The binder covers a patch of the PilZ domain of aq_1583, an uncharacterized protein from Aquifex aeolicus, where a helix rich in charged side chains lies beside strands bearing leucine, isoleucine and valine. The binder is a nanobody of 126 residues, with binding loops called CDR1, CDR2 and CDR3. All structures and effects on binding described here are computed, not measured.

Target sequence: RRRTVRVEPDPANPVVVELKVDSYSIKTKAKDISETGVGVILEKDKPESAEVIDIIQKNPNSWFDLYVHLPKHGTAHAKGRVRNLSIEEEGIYIRIGFEAEYSKEDREKVRRYVFE

Starting nanobody: EVQLVESGGGVVQPGGSLRLSCAASGFTLSGNIDYWYRQAAGIERELIASILPGDITSYVDSVKGRFTISRDNSENTMYLQMNSLRAEDTGLYYCARRDIDVRGNTIIIGETYEYWGQGTLVTVSS

The predicted pose of the binder on its target:
């Protein structure tokens, strides 16, 4: 049985995640990333945070587009589905799972980032 | 069943202040997202302020710095403090609530219900 490794990006070299939810495009930094998913924070005082949470609650099984900008490893595109929401001090943490069938090229970019 | 009742609307001069209240009653889950919307004549209803679990607030640019959303969970009531009111703030103000399940710090993803009040009228005119 294979375990998924999660890493926390170095703040000096952030992983930037672009999340497309309906008409919203949200750029934020990954709190953690693995081969199978990414965790992000919806920050306080962002006007779109409540709307994004509302869309997630209305559409619990929806897939949406992610663009994951990996330092030195390029940009990976995948569809994602929300797996977990939790209340944190800095905002609401969202764990997003990637679809299993996104492109081999994009999967390899993420894998190389996580294991290097 | 959750019922929402707004109050505090009225006629006010430009530059004035009003405080809207939204009292909730009935059965509720362990958490919620509370909203204020407004609707001016001939315009689609717009979200203007929200308060998420953990008391995380957000505002549209047109009201930021003038309006403050808050809530008192012990009285099951949320508020909108409106300061420096302008003629363009005239409209029907609605509160809304999405009732969500929160266990510890985890928001449970799943089917949720949305509740609306009937609205309270705010008129800003000289």
């Amino acid at each position: 049985r294979r375990r998924t490794v999660r890493v926390e990006p170095d703040p000096a070299n952030p992983v930037v995640v672009e999340l497309k939810v309906d008409s919203y495009s949200i750029k934020t930094k990954a709190k953690d990333i693995s081969e199978t998913g990414v965790g992000v924070i919806l920050e306080k005082d962002k006007p779109e945070s409540a709307e994004v949470i509302d869309i997630i609650q209305k559409n619990p099984n929806s897939w949406f587009d992610l663009y994951v900008h990996l330092p030195k490893h390029g940009t990976a595109h995948a569809k994602g589905r929300v797996r977990n929401l939790s209340i944190e001090e800095e905002g609401i943490y969202i764990r997003i799972g990637f679809e299993a069938e996104y492109s081999k090229e994009d999967r390899e970019k993420v894998r190389r980032y996580v294991f290097e | 069943e959750v019922q929402l009742v707004e109050s505090g609307g009225g006629v006010v001069q430009p530059g004035g202040s009003l405080r809207l209240s939204c009292a909730a009653s009935g059965f509720t889950l362990s958490g919620n997202i509370d909203y204020w919307y407004r609707q001016a004549a001939g315009i689609e209803r717009e979200l203007i302020a929200s308060i998420l679990p953990g008391d995380i607030t957000s505002y549209v640019d047109s009201v930021k710095g003038r309006f403050t959303i808050s809530r008192d969970n012990s009285e099951n009531t949320m508020y909108l403090q409106m300061n420096s009111l302008r003629a363009e703030d005239t409209g029907l103000y609605y509160c809304a609530r999405r009732d969500i399940d929160v266990r510890g710090n985890t928001i449970i993803i799943g089917e949720t219900y949305e509740y609306w009040g009937q609205g309270t009228l705010v008129t800003v005119s000289s």

Residues are numbered sequentially along each chain, not by an antibody scheme. Every mutation is in the binder, and each mutant is compared with the parent sequence, meaning the best design up to that point.

## V102T

Val102 in CDR3 only grazes the target's Ile87, so how does V102T look for binding? Poor: predicted binding deteriorates, and the parent sequence stays. The mutant cannot be placed reliably on the target, so its contacts offer no explanation.

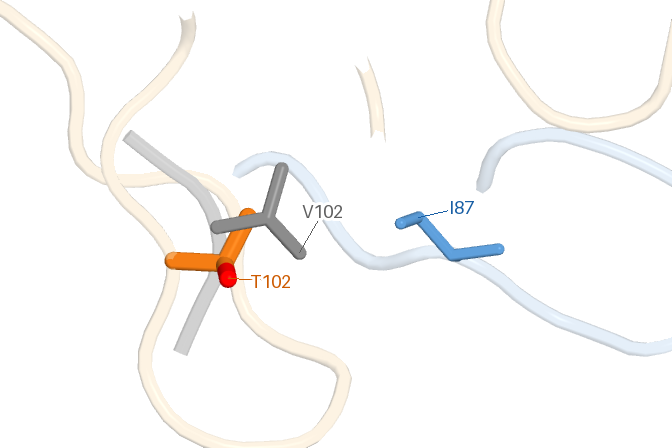
V102T near the target's Ile87, with the old side chain in gray, the new one in orange and the target in blue. Dashes in these pictures mark polar contacts in a single prediction; only those that persist from model to model count as bonds in the text.

## S50M, L52W and I107L

In CDR2, Ser50 brushes the target's Ala50 and Leu52 rests on it. Ile107 in CDR3 lies against the target's Leu85, Ile87 and Ile92, with a backbone hydrogen bond to Leu85. How does a mutant with S50M, L52W and I107L compare with the parent sequence? It probably underperforms in the prediction and is set aside. Met50 meets Ala50, Trp52 shifts to the target's Ile53, and Leu107 keeps the backbone bond but loses Ile92. The hydrophobic fit may be poorer, though no single mutation can be blamed.

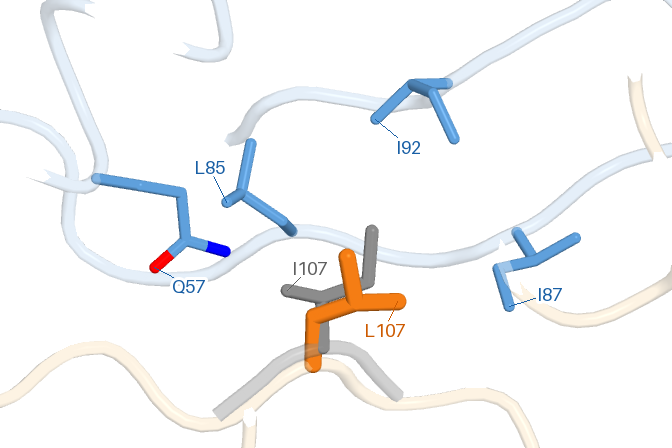
I107L among the target's Gln57, Leu85, Ile87 and Ile92.

## L29F, G54R and I108Y

The binder's Leu29 has no lasting contact, while its Gly54 and Ile108 skim the target's Ile87 and Gln57, respectively. Does binding survive L29F, G54R and I108Y intact? No, it is predicted to weaken, and none is kept. No dependable bound arrangement emerges, leaving the cause unresolved.

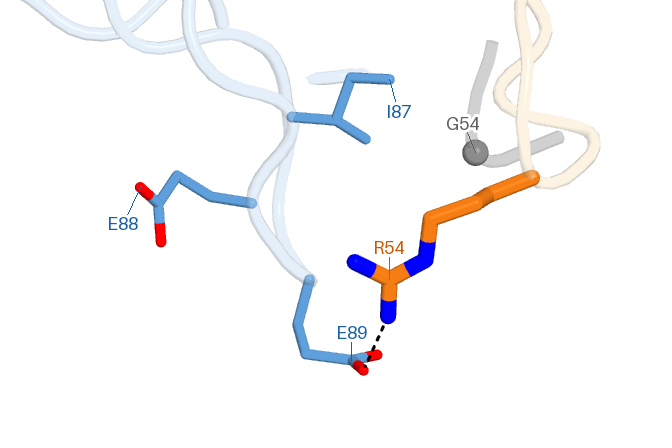
G54R beside the target's Ile87, Glu88 and Glu89.

## S58Y

Ser58 in CDR2 sits against Pro47 at the start of the target's helix. How does S58Y look? Unremarkable, with predicted binding about the same, so serine stays. Tyr58 adds a hydrogen bond to the Pro47 backbone, but the binder's Ile100 and Asn105 lose contacts, which may cancel the gain.

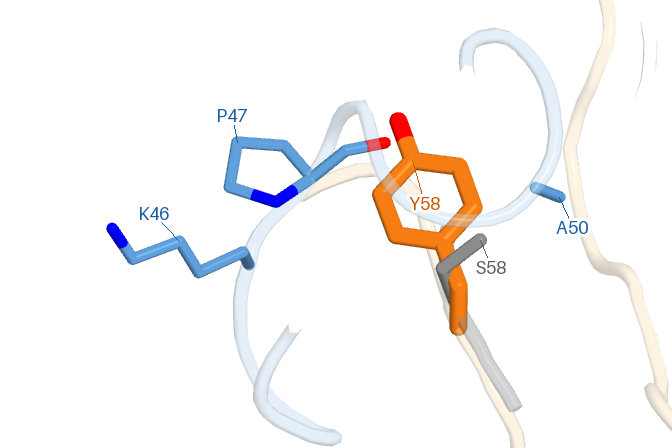
S58Y with the target's Lys46, Pro47 and Ala50.

## I56F

The binder's Ile56, in CDR2, touches the target's Lys44, Gly91 and Ile92. How does I56F measure up against the parent sequence? It is predicted to outperform it by a wide margin and becomes the new parent sequence. Phe56 keeps those partners and also reaches the target's Ile87. The broad ring plausibly covers more of the nonpolar surface formed by the isoleucines and the lysine's carbon chain.

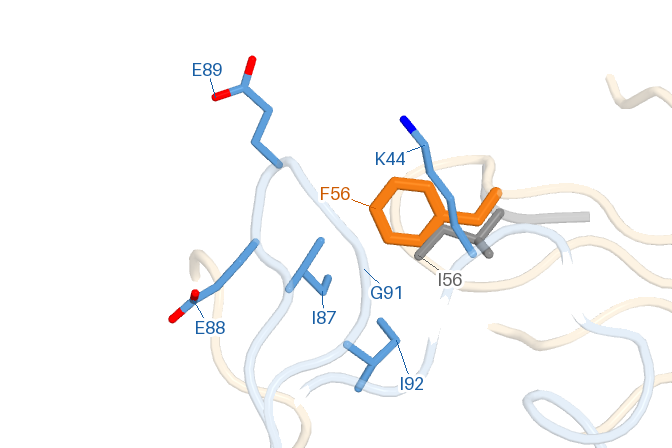
I56F among the target's Lys44, Ile87, Gly91 and Ile92.

## P53L, F56I and I109L

In CDR2, Pro53 touches the target's Ile87, and Phe56 its Lys44, Ile87, Gly91 and Ile92. Ile109 in CDR3 meets the target's Pro60, Val82, Asn84 and Leu85. Does binding withstand P53L, F56I and I109L? No, modelled binding weakens, and the parent sequence stands. Leu53 still touches Ile87, Leu109 shifts toward the helix, and the restored isoleucine at 56 retains only Gly91. Losing the ring is a likely contributor, though this mutant does not isolate it.

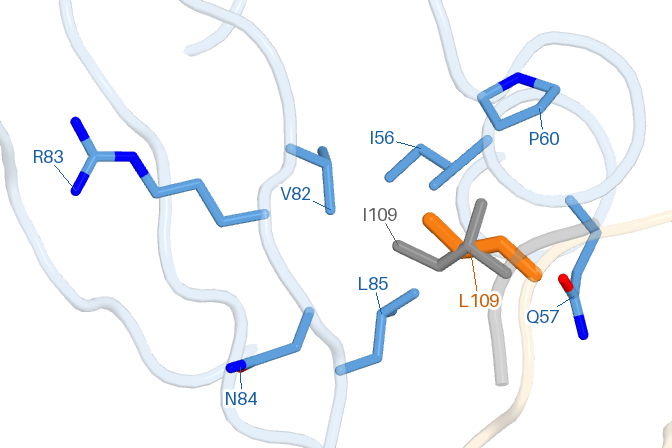
I109L with the target's Ile56, Gln57, Pro60, Val82, Asn84 and Leu85.

## R98W

Arg98 in CDR3 forms a salt bridge with the target's Asp54 and lies against its similarly charged Lys58. What is the outlook for R98W? Very poor: predicted binding deteriorates sharply, so arginine stays. Trp98 touches both residues and hydrogen-bonds to Asp54, but cannot pair with its charge. The salt bridge seems to be worth more than relief from the nearby lysine, and lost packing on the target's Ile53 may add to the cost.

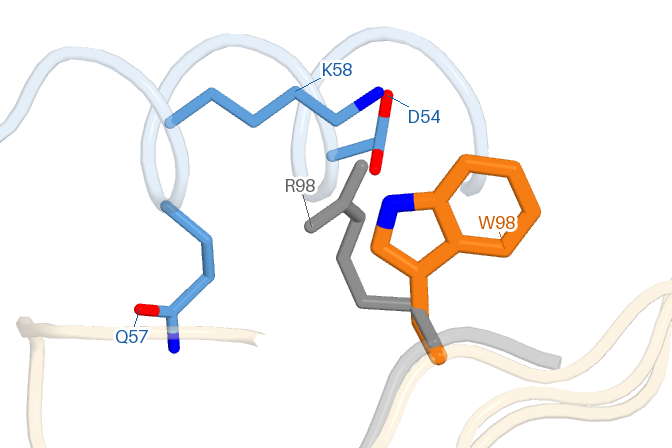
R98W facing the target's Asp54, Gln57 and Lys58.

## I100Y

Ile100 in CDR3 leans on the target's Gln57. How does I100Y fare against the parent sequence? It is computed to fall far short and is dropped. Tyr100 hardly reaches Gln57, and the binder's Ile108 loses its backbone hydrogen bond to that glutamine. The larger side chain may disturb how CDR3 sits on the helix.

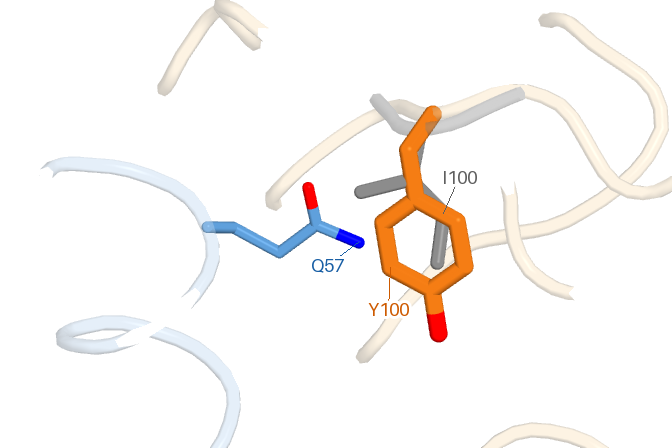
I100Y next to the target's Gln57.

## F56N, S58Y and I107M

The binder's Phe56 and Ile107 both cover the target's Ile87 and Ile92, while its Ser58 lies along the target's Asp45, Lys46 and Pro47. Does binding come through F56N, S58Y and I107M intact? No, it is predicted to weaken greatly, and the mutant is discarded. Its position on the target is uncertain. Altering both residues over the same hydrophobic patch may be responsible, but the mutations cannot be separated.

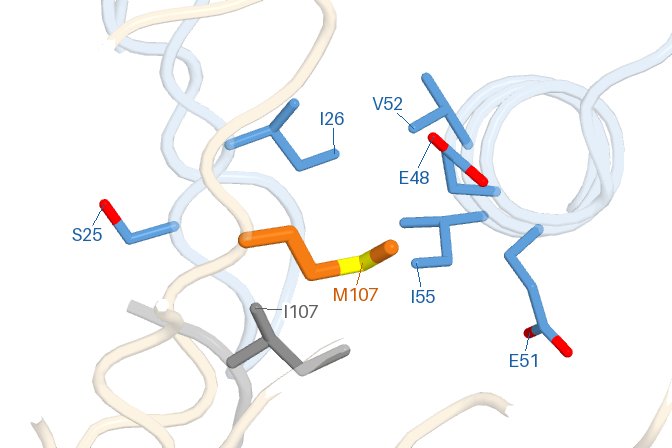
I107M, with the parent binder overlaid on the mutant's pose, near the target's Ser25, Ile26, Glu48, Glu51, Val52 and Ile55.

## Y59W

Tyr59 in CDR2 makes only glancing contact with the target's Pro47. How does Y59W look for binding? Neutral, with the prediction essentially unchanged, and the mutation is not adopted. Trp59 is just as peripheral, which suggests that a bigger ring has little to engage here.

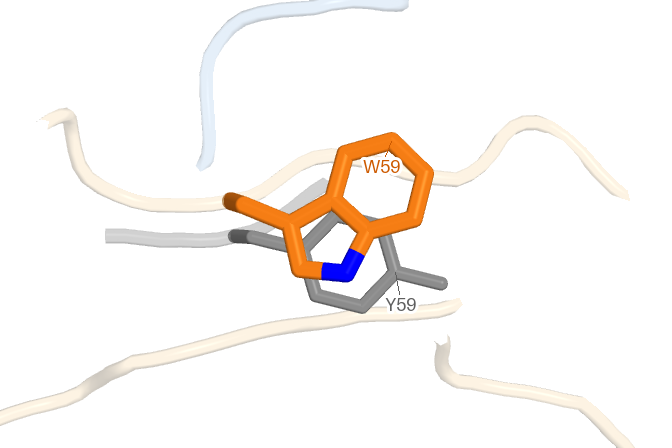
Y59W, with no target residue close enough to be drawn.

## F56H

The binder's Phe56 nestles against the target's Lys44, Ile87, Gly91 and Ile92. How does F56H compare with the parent sequence? It is expected to underperform, so phenylalanine stays. His56 hydrogen-bonds to the target's backbone at Glu88 and Gly91 but gives up Ile87. Those bonds may not repay the cost of stripping water from a more polar ring.

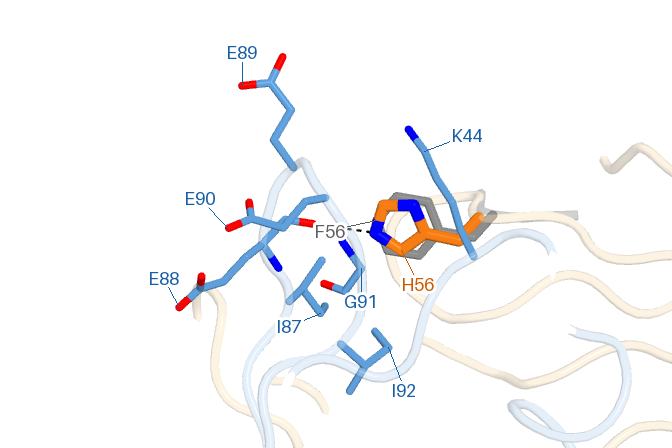
F56H among the target's Lys44, Ile87, Glu88, Gly91 and Ile92.

## T112Q

Thr112 in CDR3 touches the target's Gln57. Does binding survive T112Q? Yes, it is predicted to remain about the same, and the parent sequence is retained. Gln112 also rests on Gln57, so the longer polar side chain apparently finds nothing more to use.

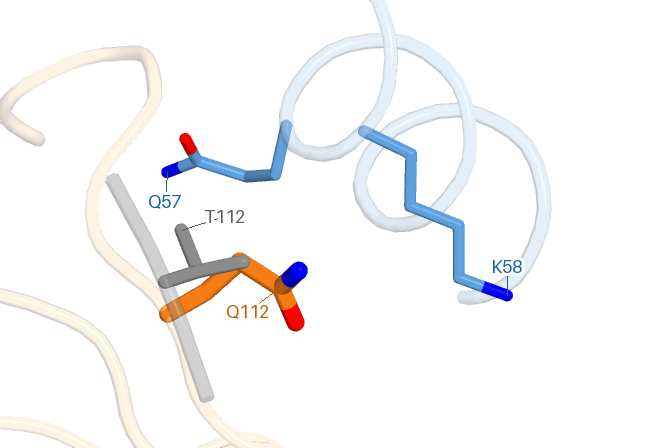
T112Q beside the target's Gln57 and Lys58.

## S58A

The binder's Ser58 contacts Asp45, Lys46 and Pro47, where a target loop runs into the helix. How does S58A look? Promising: predicted binding improves, and this mutant becomes the parent sequence. Ala58 keeps the same neighbours, while the binder's Tyr35, Tyr37 and Leu47 gain contacts along the helix. Those gains also appear in mutants that do not improve, so they are not a sufficient explanation. Removing a hydroxyl with no hydrogen-bond partner on the target may make this spot easier to bury.

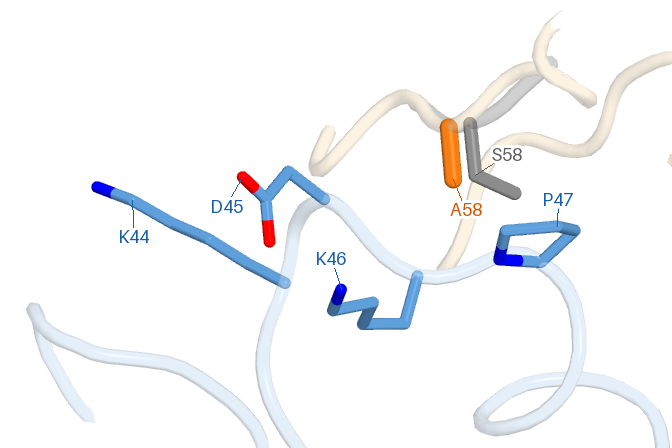
S58A with the target's Lys44, Asp45, Lys46 and Pro47.

## I107Y

Ile107 in CDR3 pairs its backbone with the target's Leu85 and fits against Leu85, Ile87 and Ile92. Where does I107Y stand relative to the parent sequence? Far below it in predicted binding, so isoleucine stays. The modelled complex is too uncertain to read, but a bulky ring with a polar tip may not fit where the backbones come so close.

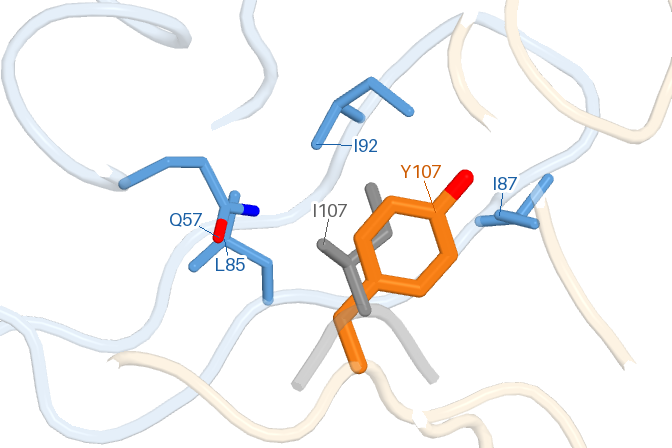
I107Y near the target's Gln57, Leu85, Ile87 and Ile92.

## F56D, Y59L and T112Y

The binder's Phe56 covers the target's Lys44, Ile87, Gly91 and Ile92, its Tyr59 skims Asp45 and Pro47, and its Thr112 touches Gln57. Does binding hold up under F56D, Y59L and T112Y? Yes, and it is predicted to improve slightly, so all three enter the parent sequence. Asp56 trades the strand contacts for a salt bridge with Lys44, Leu59 stays peripheral, and Tyr112 spreads over the target's Asp54, Gln57 and Lys58. Charge pairing and wider coverage of the helix may together make up for the lost phenylalanine.

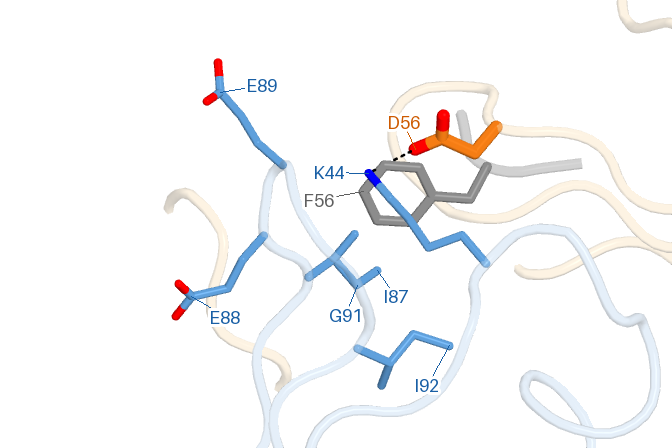
F56D among the target's Lys44, Ile87, Gly91 and Ile92.

## Y112T

With the binder's Tyr112 lying across the target's Asp54, Gln57 and Lys58, how does the reversal Y112T look? Probably poor: predicted binding appears to deteriorate, and tyrosine stays. Thr112 scarcely reaches Gln57, and the binder's Tyr35 loses hydrogen bonds to the target's Glu51 backbone and Asp54. This suggests that Tyr112 contributes in its own right, perhaps by steadying the binder on the helix.

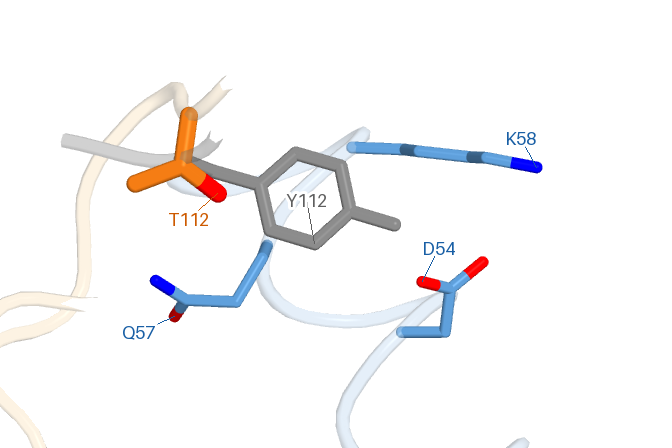
Y112T facing the target's Asp54, Gln57 and Lys58.

## T106L

Thr106 in CDR3 lightly brushes the target's Asn84, Leu85 and Ser86. How does T106L compare with the parent sequence? It roughly matches it in predicted binding and is not carried forward. Leu106 has only faint contact with Leu85 and Ser86, so its added hydrophobic surface probably goes unused.

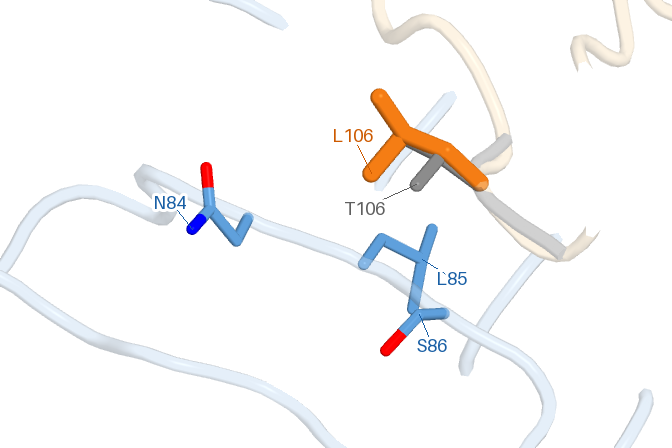
T106L alongside the target's Asn84, Leu85 and Ser86.

## Y35N

Tyr35 in CDR1 lies on the target's helix, hydrogen-bonding to Asp54 and to the backbone of Ala50 and Glu51. Does binding survive Y35N intact? Probably not: the prediction leans toward weakening, so tyrosine stays. Asn35 merely grazes Ala50, and the salt bridge from the binder's Asp56 to the target's Lys44 also disappears. Asparagine can form hydrogen bonds but seems too short to make them here.

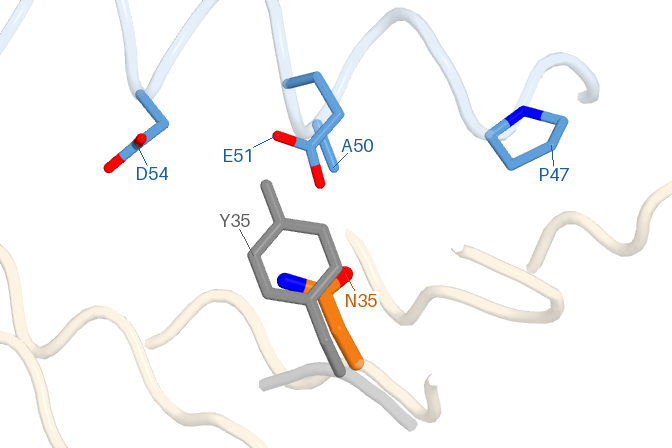
Y35N with the target's Pro47, Ala50, Glu51 and Asp54.

## G110H

Gly110 in CDR3 hydrogen-bonds through its backbone to the target's Gln57. How does G110H look for binding? Unfavorable: computed binding declines, and glycine stays. His110 touches the target's Pro60, while the bond to Gln57 passes to the binder's Glu111. The loop may depend on a backbone shape that glycine adopts more easily.

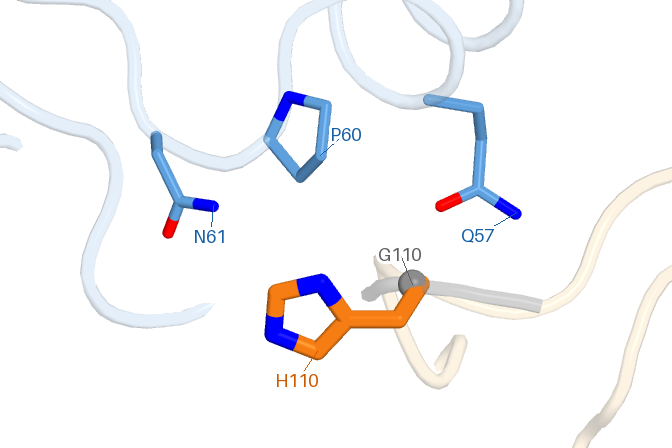
G110H near the target's Gln57, Pro60 and Asn61.

## What does this target want from a binder?

The best design overall carries I56D, S58A, Y59L and T112Y relative to the start. It is predicted to bind far better than the starting nanobody, and its interface is modelled with confidence.

Final nanobody: EVQLVESGGGVVQPGGSLRLSCAASGFTLSGNIDYWYRQAAGIERELIASILPGDDTALVDSVKGRFTISRDNSENTMYLQMNSLRAEDTGLYYCARRDIDVRGNTIIIGEYYEYWGQGTLVTVSS

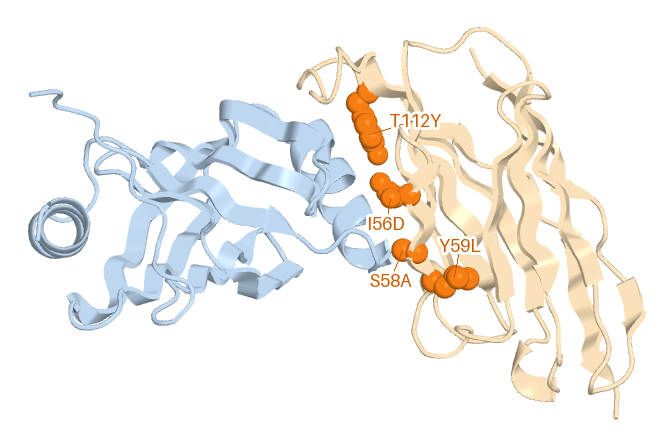
The whole final complex, with the target in pale blue, the binder in pale orange and the side chains that differ from the start as orange spheres.

Along the target's helix, the predictions favor tyrosines at binder positions 35 and 112, and an arginine at 98 to pair with the target's Asp54. The binder's Tyr37 adds a hydrogen bond to the target's Glu51, and its Glu114 a salt bridge with Lys58. Alanine suits binder position 58, against the target's Pro47, and glycine suits 110, beside Gln57.

Along the strands, the favored design pairs the backbones of the binder's Asn105 and Ile107 with the target's Ile87 and Leu85, while isoleucines at 107 and 109 supply hydrophobic packing. At binder position 56, phenylalanine is predicted to beat isoleucine and histidine. Aspartate paired with the target's Lys44 is an alternative, though it is seen only together with Leu59 and other changes.

The predictions argue against replacing the binder's Arg98 with tryptophan, placing tyrosine at 100 or 107, threonine at 102 or histidine at 110, and probably against shortening Tyr35. Larger side chains at the peripheral binder positions 59 and 106 make little computed difference.